Researcher: A loop tyrosine stands out at this site on a bacterial DUF952 domain-containing protein, with two residues of our nanobody resting against it. Here are the sequences, numbered sequentially rather than by an antibody scheme.

Target: MILHITTHKEWEKAQAEGAYMAPSLKKEGFIHCSTSEQAIDTANHIFKGQHGLAILCIDETRLTSKLIYEKPISVGQHKPSNDKLFPHIYGAINLAAVIKVVDFPANEEGFFVLPQEIIL

Starting nanobody: QVQLQESGGGLVQAGGSLRLSCKASGITSPFNVMTWYRQAPGKERELVALINILGYTHTVDSVKGRFTISRDNVQNTVYLEMNNLKPEDTAVYYCNALSAERVKYYWGQGTQVTVSS

Predicted complex (target, then binder):
């Protein structure tokens, strides 16, 4: 299972359109995903202080688009914790591959912790 | 009106080379991901190679080092250079393209590649 952090609005749009197409798919040609071990570092670096977030829990065996585990593009000021490979989806996420959608609020300090629904 | 047209297939001897092209028409923006698939008789369609809008490529292990995907955004064309062809590469080759803006995948009609021993 891999995770994708998005907004409830983007997820609602995907349900209306019949597939999920993250903004990164348009700009970069793939969708950024994380393992459960990677997701919190990603959230606290990229999404800190944001509201209306959700996690898409994705069953890799149901994906119709190519999934590649690869090193991130090294950019600018933030270098992920990172001899580790990250899951990238080279195409849309078909809705059948999304097995759970979990609300992802920041805590009172504006940081994220992994939701209990994902840990179990 | 978006159409993909493959060309460059044909009959070639083992060890030979072919260059497939997939030209797109009716588009207003570059495709976000373009993929070559192939399907041999009696087999499932399989991914061969892909290229995304940033120029990142992936090629499956069975053809790595022999096949190279590239794209020309001015001509709206994706290419598959196939070298050191083997009888096992015999298939119909299909071009596939994703438009994230239109939320749609497009398919070509395919081009036959036949590799004789």
């Amino acid at each position: 299972m891999i995770l994708h952090i998005t907004t409830h609005k983007e997820w609602e749009k995907a349900q209306a359109e019949g597939a999920y197409m993250a903004p990164s798919l348009k700009k970069e040609g793939f969708i950024h995903c994380s393992t459960s071990e990677q997701a919190i570092d990603t959230a606290n670096h990229i999404f800190k202080g944001q509201h209306g977030l959700a996690i898409l829990c994705i069953d890799e065996t149901r994906l119709t688009s190519k999934l590649i585990y690869e090193k991130p593009i090294s950019v600018g000021q933030h270098k992920p914790s990172n001899d580790k490979l990250f899951p990238h989806i080279y195409g849309a996420i078909n809705l059948a591959a999304v097995i759970k959608v979990v609300d992802f609020p920041a805590n009172e300090e504006g940081f994220f912790v992994l939701p209990q629904e994902i840990i179990l | 009106q978006v159409q993909l047209q493959e060309s460059g297939g044909g009959l070639v001897q083992a060890g030979g080379s072919l260059r497939l092209s997939c030209k797109a028409s009716g588009i207003t923006s570059p495709f976000n991901v373009m993929t070559w698939y192939r399907q041999a008789p009696g087999k499932e369609r399989e991914l061969v190679a892909l290229i995304n809008i940033l120029g990142y490529t992936h090629t499956v292990d069975s053809v790595k080092g022999r096949f190279t995907i590239s794209r020309d955004n001015v001509q709206n064309t994706v290419y598959l250079e196939m070298n050191n062809l083997k009888p096992e590469d015999t298939a119909v080759y299909y071009c596939n393209a994703l438009s994230a803006e239109r939320v749609k995948y497009y398919w070509g009609q395919g081009t036959q590649v036949t590799v004789s021993s």

Modeller: That is the target's Tyr90. Every structure and outcome here is computed, with nothing measured in a lab. Each design is compared with the best so far, the incumbent.

Researcher: Take A100G first. The binder's Ala100, in CDR3, touches the target's Leu25 and Lys26. What happens?

Modeller: It comes out far behind in the prediction, with no reliable placement on the target. Glycine removes the methyl group and loosens the backbone, either of which could unsettle the fit against this helix.

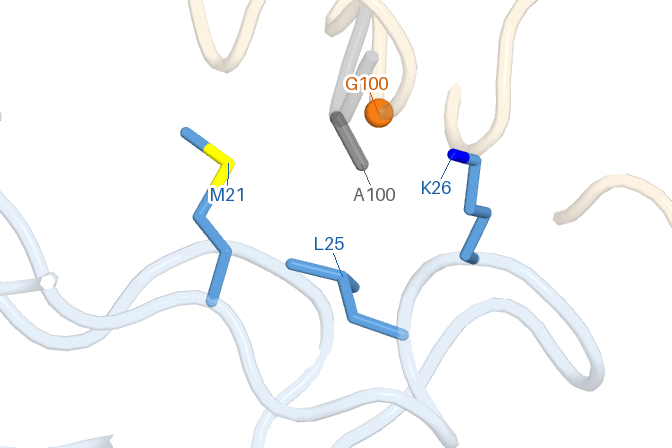
A100G overlaid on the incumbent's pose near Met21, Leu25 and Lys26, with the old side chain gray, the new orange and target residues blue. Dashes in these pictures mark polar contacts in a single prediction; the text goes by what most predictions agree on, which may be fewer bonds.

Researcher: And V33M? The binder's Val33, in CDR1, rests against the target's Gly29.

Modeller: The prediction puts it far behind, and the binding mode becomes uncertain. Glycine lets a partner approach the backbone closely, so methionine may be too long for the space.

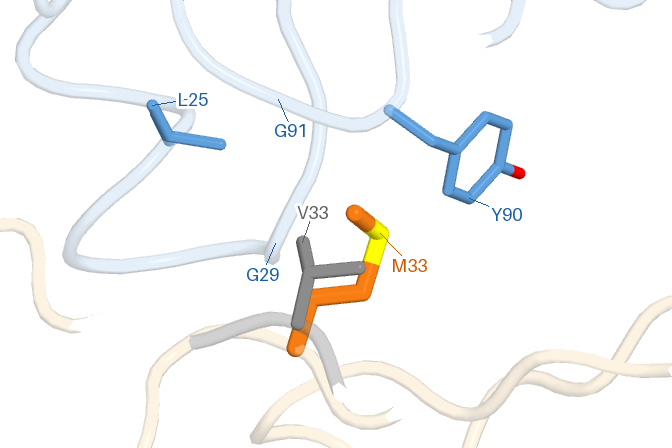
V33M with the target's Leu25, Gly29, Tyr90 and Gly91.

Researcher: Next door, Asn32 hydrogen-bonds to the backbone of the target's Leu25 and Lys26. What about N32D?

Modeller: Far behind, without a dependable pose. Aspartate has nearly the same shape, but cannot donate a hydrogen bond. If the partners are backbone carbonyls, its negative charge would suit them poorly.

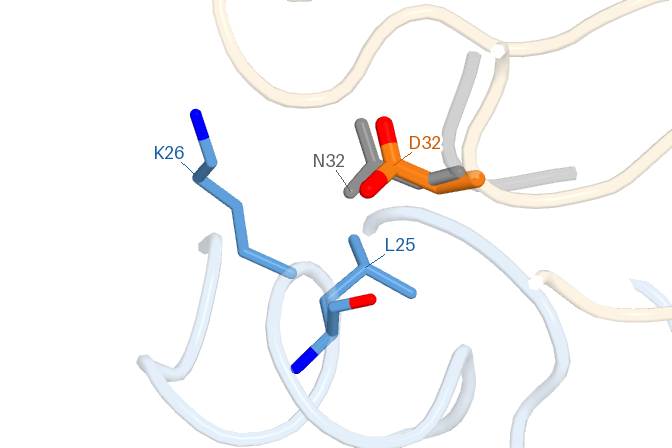
N32D beside the target's Leu25 and Lys26.

Researcher: How does L50R+L98F fare? Leu50 in CDR2 contacts the target's Lys66 and Tyr90, while Leu98 in CDR3 contacts Met21, Leu25 and Gly91.

Modeller: It trails by a wide margin, and no convincing complex emerges. Arginine brings positive charge toward Lys66, and phenylalanine may crowd its neighbours, but either mutation could be responsible.

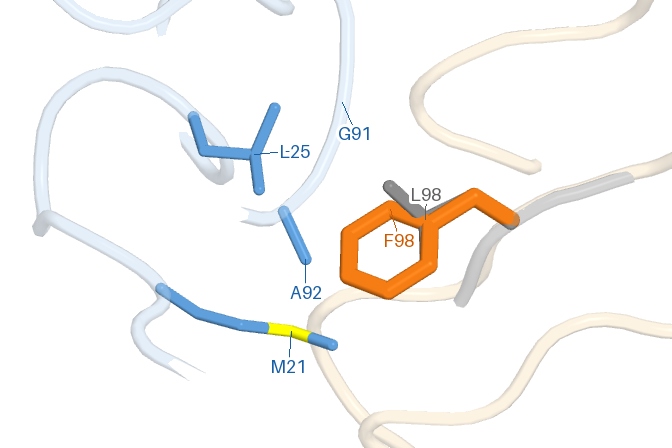
L98F overlaid on the incumbent's pose near Met21, Leu25, Gly91 and Ala92.

Researcher: Consider L50I+N52K. Leu50 has those same partners, and CDR2's Asn52 hydrogen-bonds to the target's Glu28 backbone while touching Gly29 and Tyr90.

Modeller: This pair also lands far behind, its placement unresolved. Lysine may overshoot a bond that asparagine reaches neatly, and isoleucine branches closer to the backbone than leucine. Their effects can't be separated.

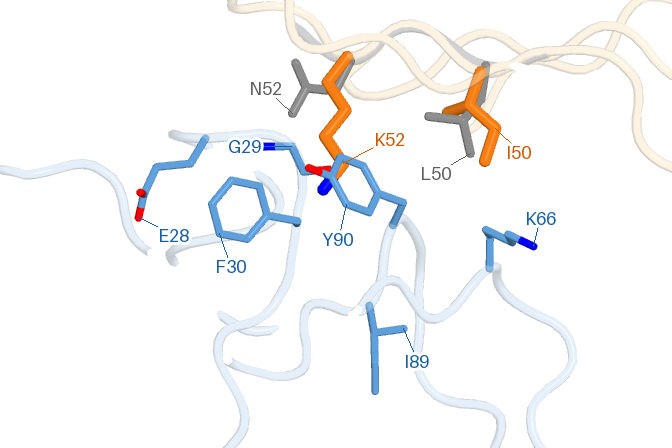
L50I+N52K overlaid on the incumbent's pose near Glu28, Gly29, Lys66 and Tyr90.

Researcher: What does L98T do alone, where leucine meets the target's Met21, Leu25 and Gly91?

Modeller: It comes out far behind, with no trustworthy pose. Threonine is shorter and more polar, so it probably covers this hydrophobic patch poorly.

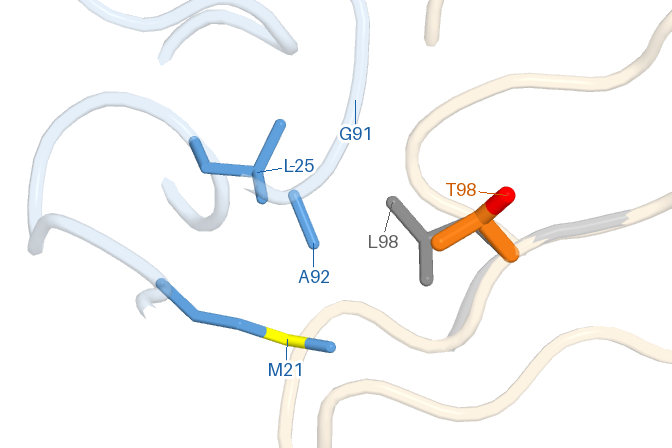
L98T overlaid on the incumbent's pose near Met21, Leu25, Gly91 and Ala92.

Researcher: Now V103Y. Val103, in CDR3, lies against the target's Glu17 and Met21.

Modeller: That comes out ahead in the prediction and becomes the incumbent. Tyr103 keeps both contacts and reaches the target's Lys13, touching it and forming a hydrogen bond. The ring probably covers more surface, with its hydroxyl suited to the polar surroundings.

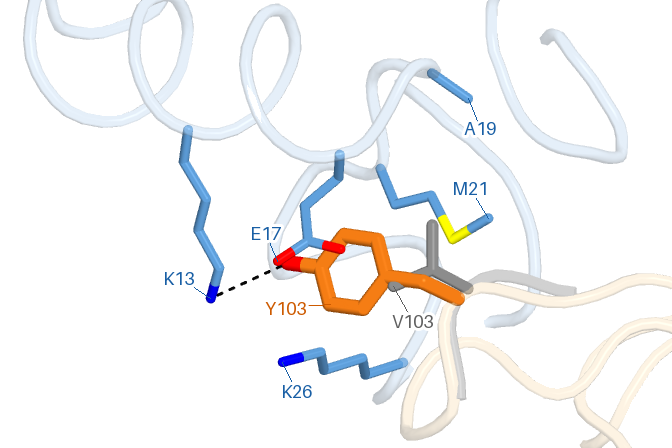
V103Y with the target's Lys13, Glu17, Ala19 and Met21.

Researcher: From there, what about L98M+Y103I? Leu98 meets the target's Met21, Leu25 and Gly91, and Tyr103 spans Lys13, Glu17 and Met21.

Modeller: It falls far behind. Met98 keeps only Leu25, and Ile103 only Met21. The pose shifts, costing Asn32 its bond to Leu25, Leu50 its contact with Lys66, and Asn52 its contact with Gly29. Together, these CDR3 positions seem to help seat the other loops.

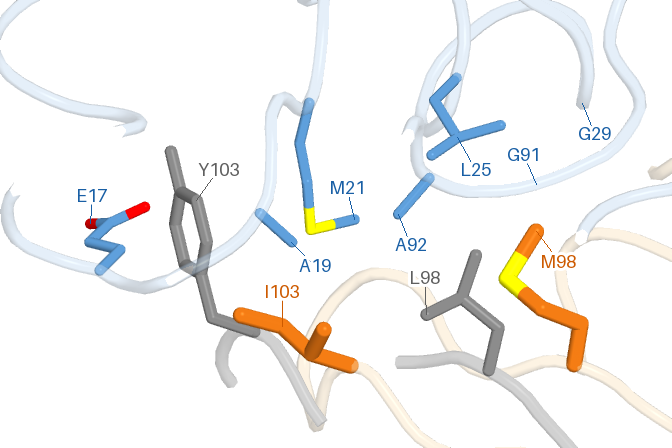
L98M+Y103I with the target's Glu17, Met21, Leu25 and Gly91.

Researcher: And Y105L? Tyr105, in CDR3, hydrogen-bonds to the target's Ser65 and the backbone of Ala92.

Modeller: The prediction leaves it far behind. Leu105 makes no consistent contact, presumably lacking the reach and hydroxyl those bonds need. Asn32 gains contact with Lys26, and Tyr103 bonds to the Ala19 and Met21 backbone, but these don't compensate.

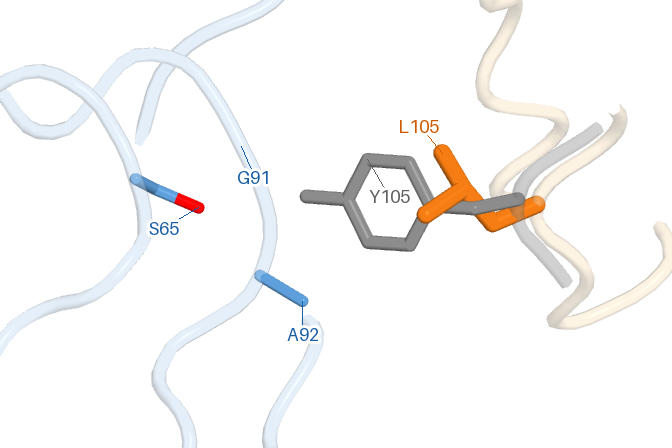
Y105L with the target's Ser65, Gly91 and Ala92.

Researcher: Both positions in N32Y+A100I face the target's Leu25 and Lys26, Asn32 through backbone hydrogen bonds and Ala100 through packing. How does that go?

Modeller: Far behind, and the nanobody has no clear docking position. Two larger side chains may crowd the same stretch of helix, though either alone might be enough.

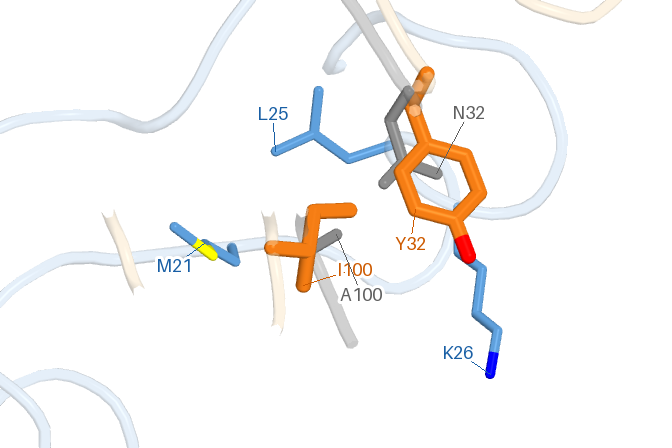
N32Y+A100I with the target's Met21, Leu25 and Lys26.

Researcher: What about V33S, replacing the valine against the target's Gly29?

Modeller: It too ends up far behind, with an uncertain pose. Since both a longer side chain and a smaller polar one lose, this spot seems to favor valine's compact hydrophobic shape.

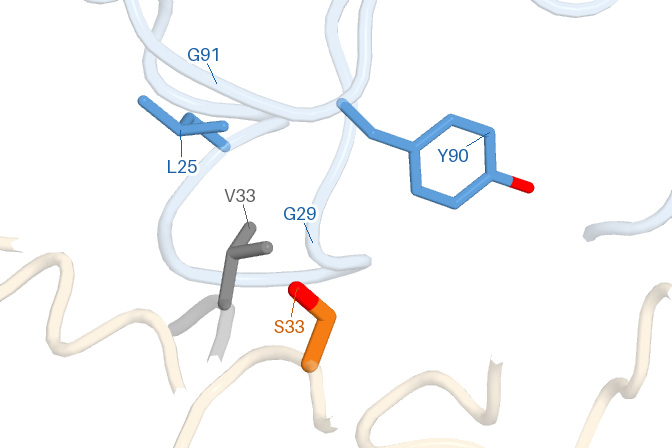
V33S with the target's Leu25, Gly29, Tyr90 and Gly91.

Researcher: Take Y56R. Tyr56, in CDR2, leans on the target's Ile73.

Modeller: It comes out ahead, giving a new incumbent. Arg56 still touches Ile73, and adds a salt bridge to Glu70 and a hydrogen bond to the Lys71 backbone. Its long stem probably preserves the packing while its charged tip complements the glutamate. Tyr103 also gains backbone bonds to Ala19 and Met21.

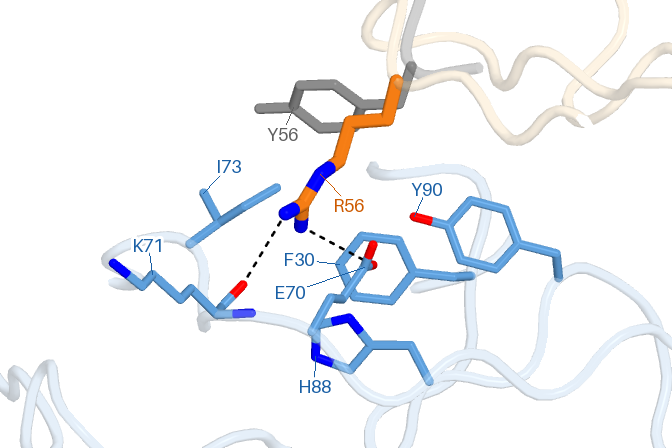
Y56R with the target's Glu70, Lys71 and Ile73.

Researcher: And L54F+Y103E? Leu54, in CDR2, touches the target's Glu28. Tyr103 covers Glu17 and Met21, and has those two backbone bonds.

Modeller: That comes out behind. Phe54 still touches Glu28, and Val33 trades Gly29 for Tyr90. Glu103 keeps Met21 and forms a salt bridge with Lys13, but loses the backbone bonds and sits near the like-charged Glu17. Those costs may outweigh the bridge, though Phe54 could share the blame.

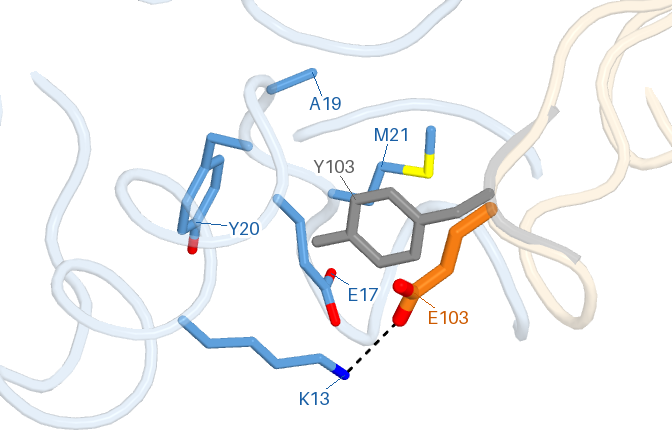
Y103E with the target's Lys13, Glu17, Ala19 and Met21.

Researcher: How about R56Q+L98R? Arg56 engages the target's Glu70, Lys71 and Ile73, and Leu98 sits against Met21, Leu25 and Gly91.

Modeller: It drops far behind, with no credible pose. Glutamine cannot form the salt bridge, and arginine puts a charge on a hydrophobic patch. Both plausibly hurt.

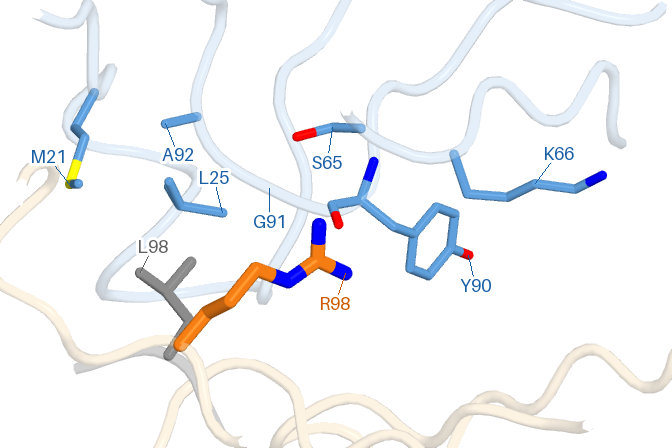
L98R overlaid on the incumbent's pose near Met21, Leu25, Tyr90 and Gly91.

Researcher: R56K+L98H replaces the same two residues, the arginine at the target's Glu70 and the leucine at Met21 and Leu25. Where does it land?

Modeller: Far behind, again without a settled placement. Lysine retains the charge, so polar histidine is a reasonable suspect, given threonine's result at 98. But this pair can't tell us whether lysine could replace arginine.

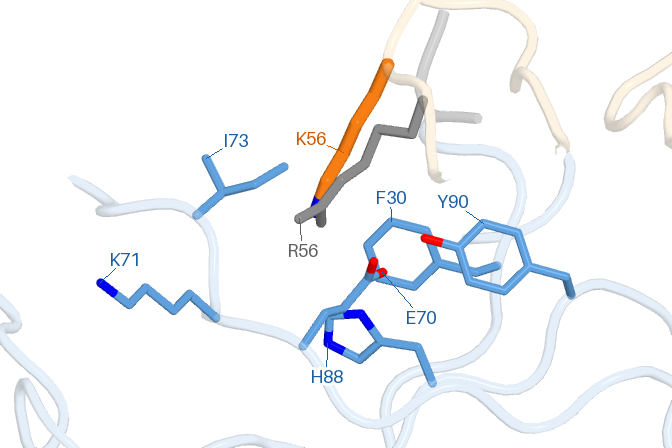
R56K with the target's Glu70, Lys71 and Ile73.

Researcher: Consider N32S+H58F. Asn32 touches the target's Leu25 and bonds to its backbone and that of Lys26. His58, in CDR2, contacts Lys66 and Ile68.

Modeller: The prediction puts this pair ahead, and it takes over as incumbent. Ser32 keeps just the bond to Leu25, Phe58 retains both partners, and Val33 gains contact with Tyr90. Serine is small and can still donate a hydrogen bond, while phenylalanine may better suit isoleucine and lysine's hydrocarbon stem. Neither can be credited alone.

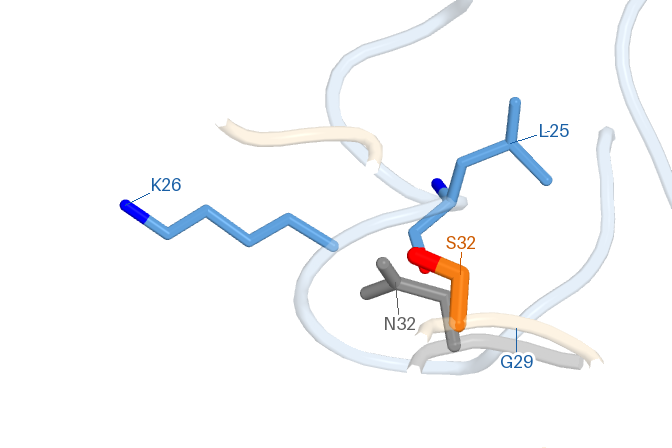
N32S with the target's Leu25, Lys26 and Gly29.

Researcher: What does L54Y do, where leucine touches the target's Glu28?

Modeller: It comes out behind. Tyr54 keeps that contact and even adds a hydrogen bond to the Lys27 backbone, so the contacts don't explain the loss.

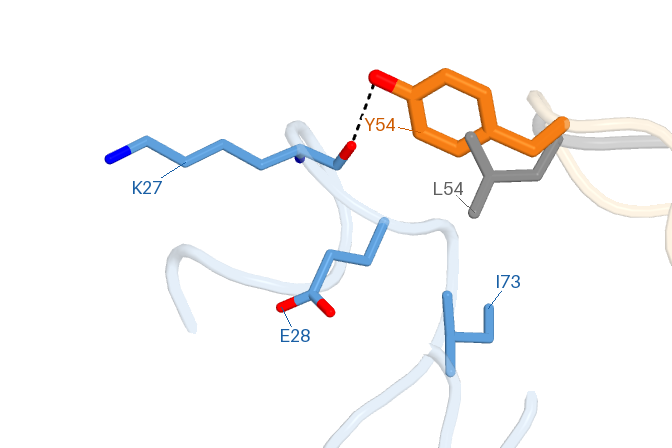
L54Y with the target's Lys27, Glu28 and Ile73.

Researcher: And S32N+F58L? Ser32 bonds to the target's Leu25 backbone, and Phe58 lies against Lys66 and Ile68.

Modeller: It comes out behind the incumbent. Asn32 recovers its earlier contacts, Leu58 keeps both partners, and Arg56 regains a backbone bond to Lys71. However, Val33 loses Tyr90, and Tyr105 no longer presses against Ala92. The lost packing may matter more than the added bonds, but the responsible mutation is unclear.

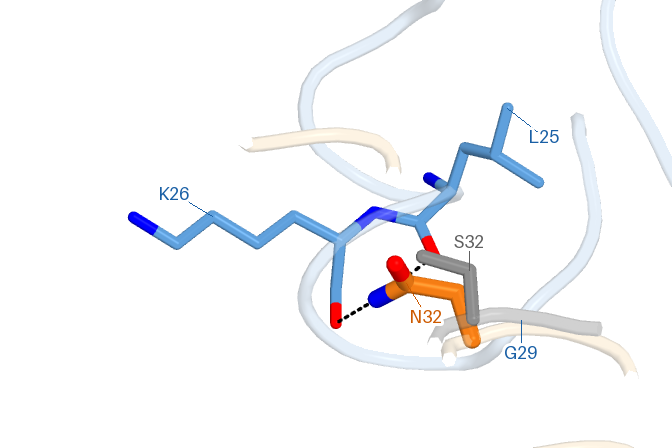
S32N with the target's Leu25, Lys26 and Gly29.

Researcher: Which design is best overall?

Modeller: The one carrying N32S+Y56R+H58F+V103Y. It comes out far ahead of the start in the prediction, with a confidently modelled interface.

Final nanobody: QVQLQESGGGLVQAGGSLRLSCKASGITSPFSVMTWYRQAPGKERELVALINILGRTFTVDSVKGRFTISRDNVQNTVYLEMNNLKPEDTAVYYCNALSAERYKYYWGQGTQVTVSS

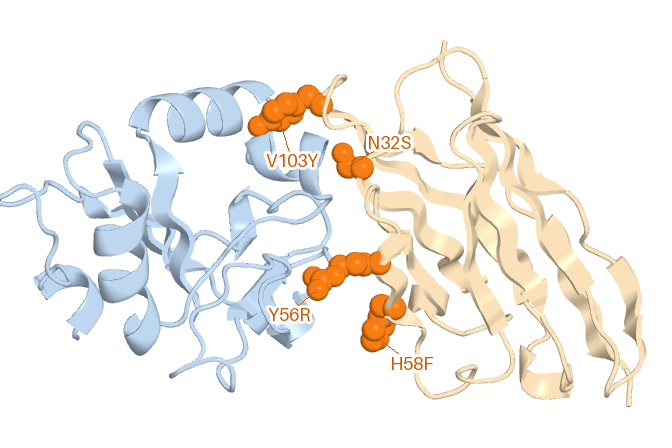
The whole final complex, with the target pale blue, the binder pale orange and side chains that differ from the start as orange spheres.

Researcher: So what does this target want from a binder?

Modeller: The predictions favor a snug centre, with the binder's Leu98 against the target's Met21, Leu25 and Gly91, Ala100 against Leu25 and Lys26, and Val33 near Gly29 and Tyr90. A small hydrogen-bond donor at 32 suits the Leu25 backbone. Leu50 and Asn52 also meet Tyr90, though the evidence for keeping them comes only from paired mutations.

Around that centre, they favor side chains that combine reach with polar tips: Tyr103 across Lys13, Glu17 and Met21, Tyr105 bonding to Ser65 and Ala92, and Arg56 pairing with Glu70. Phe58 against Lys66 and Ile68 is favored in combination with Ser32, and leucine beats tyrosine at 54.

They argue against polar replacements at 98, resizing 33, glycine at 100, negative charge at 32 and leucine at 105. An added hydrogen bond or salt bridge does not by itself ensure better predicted binding.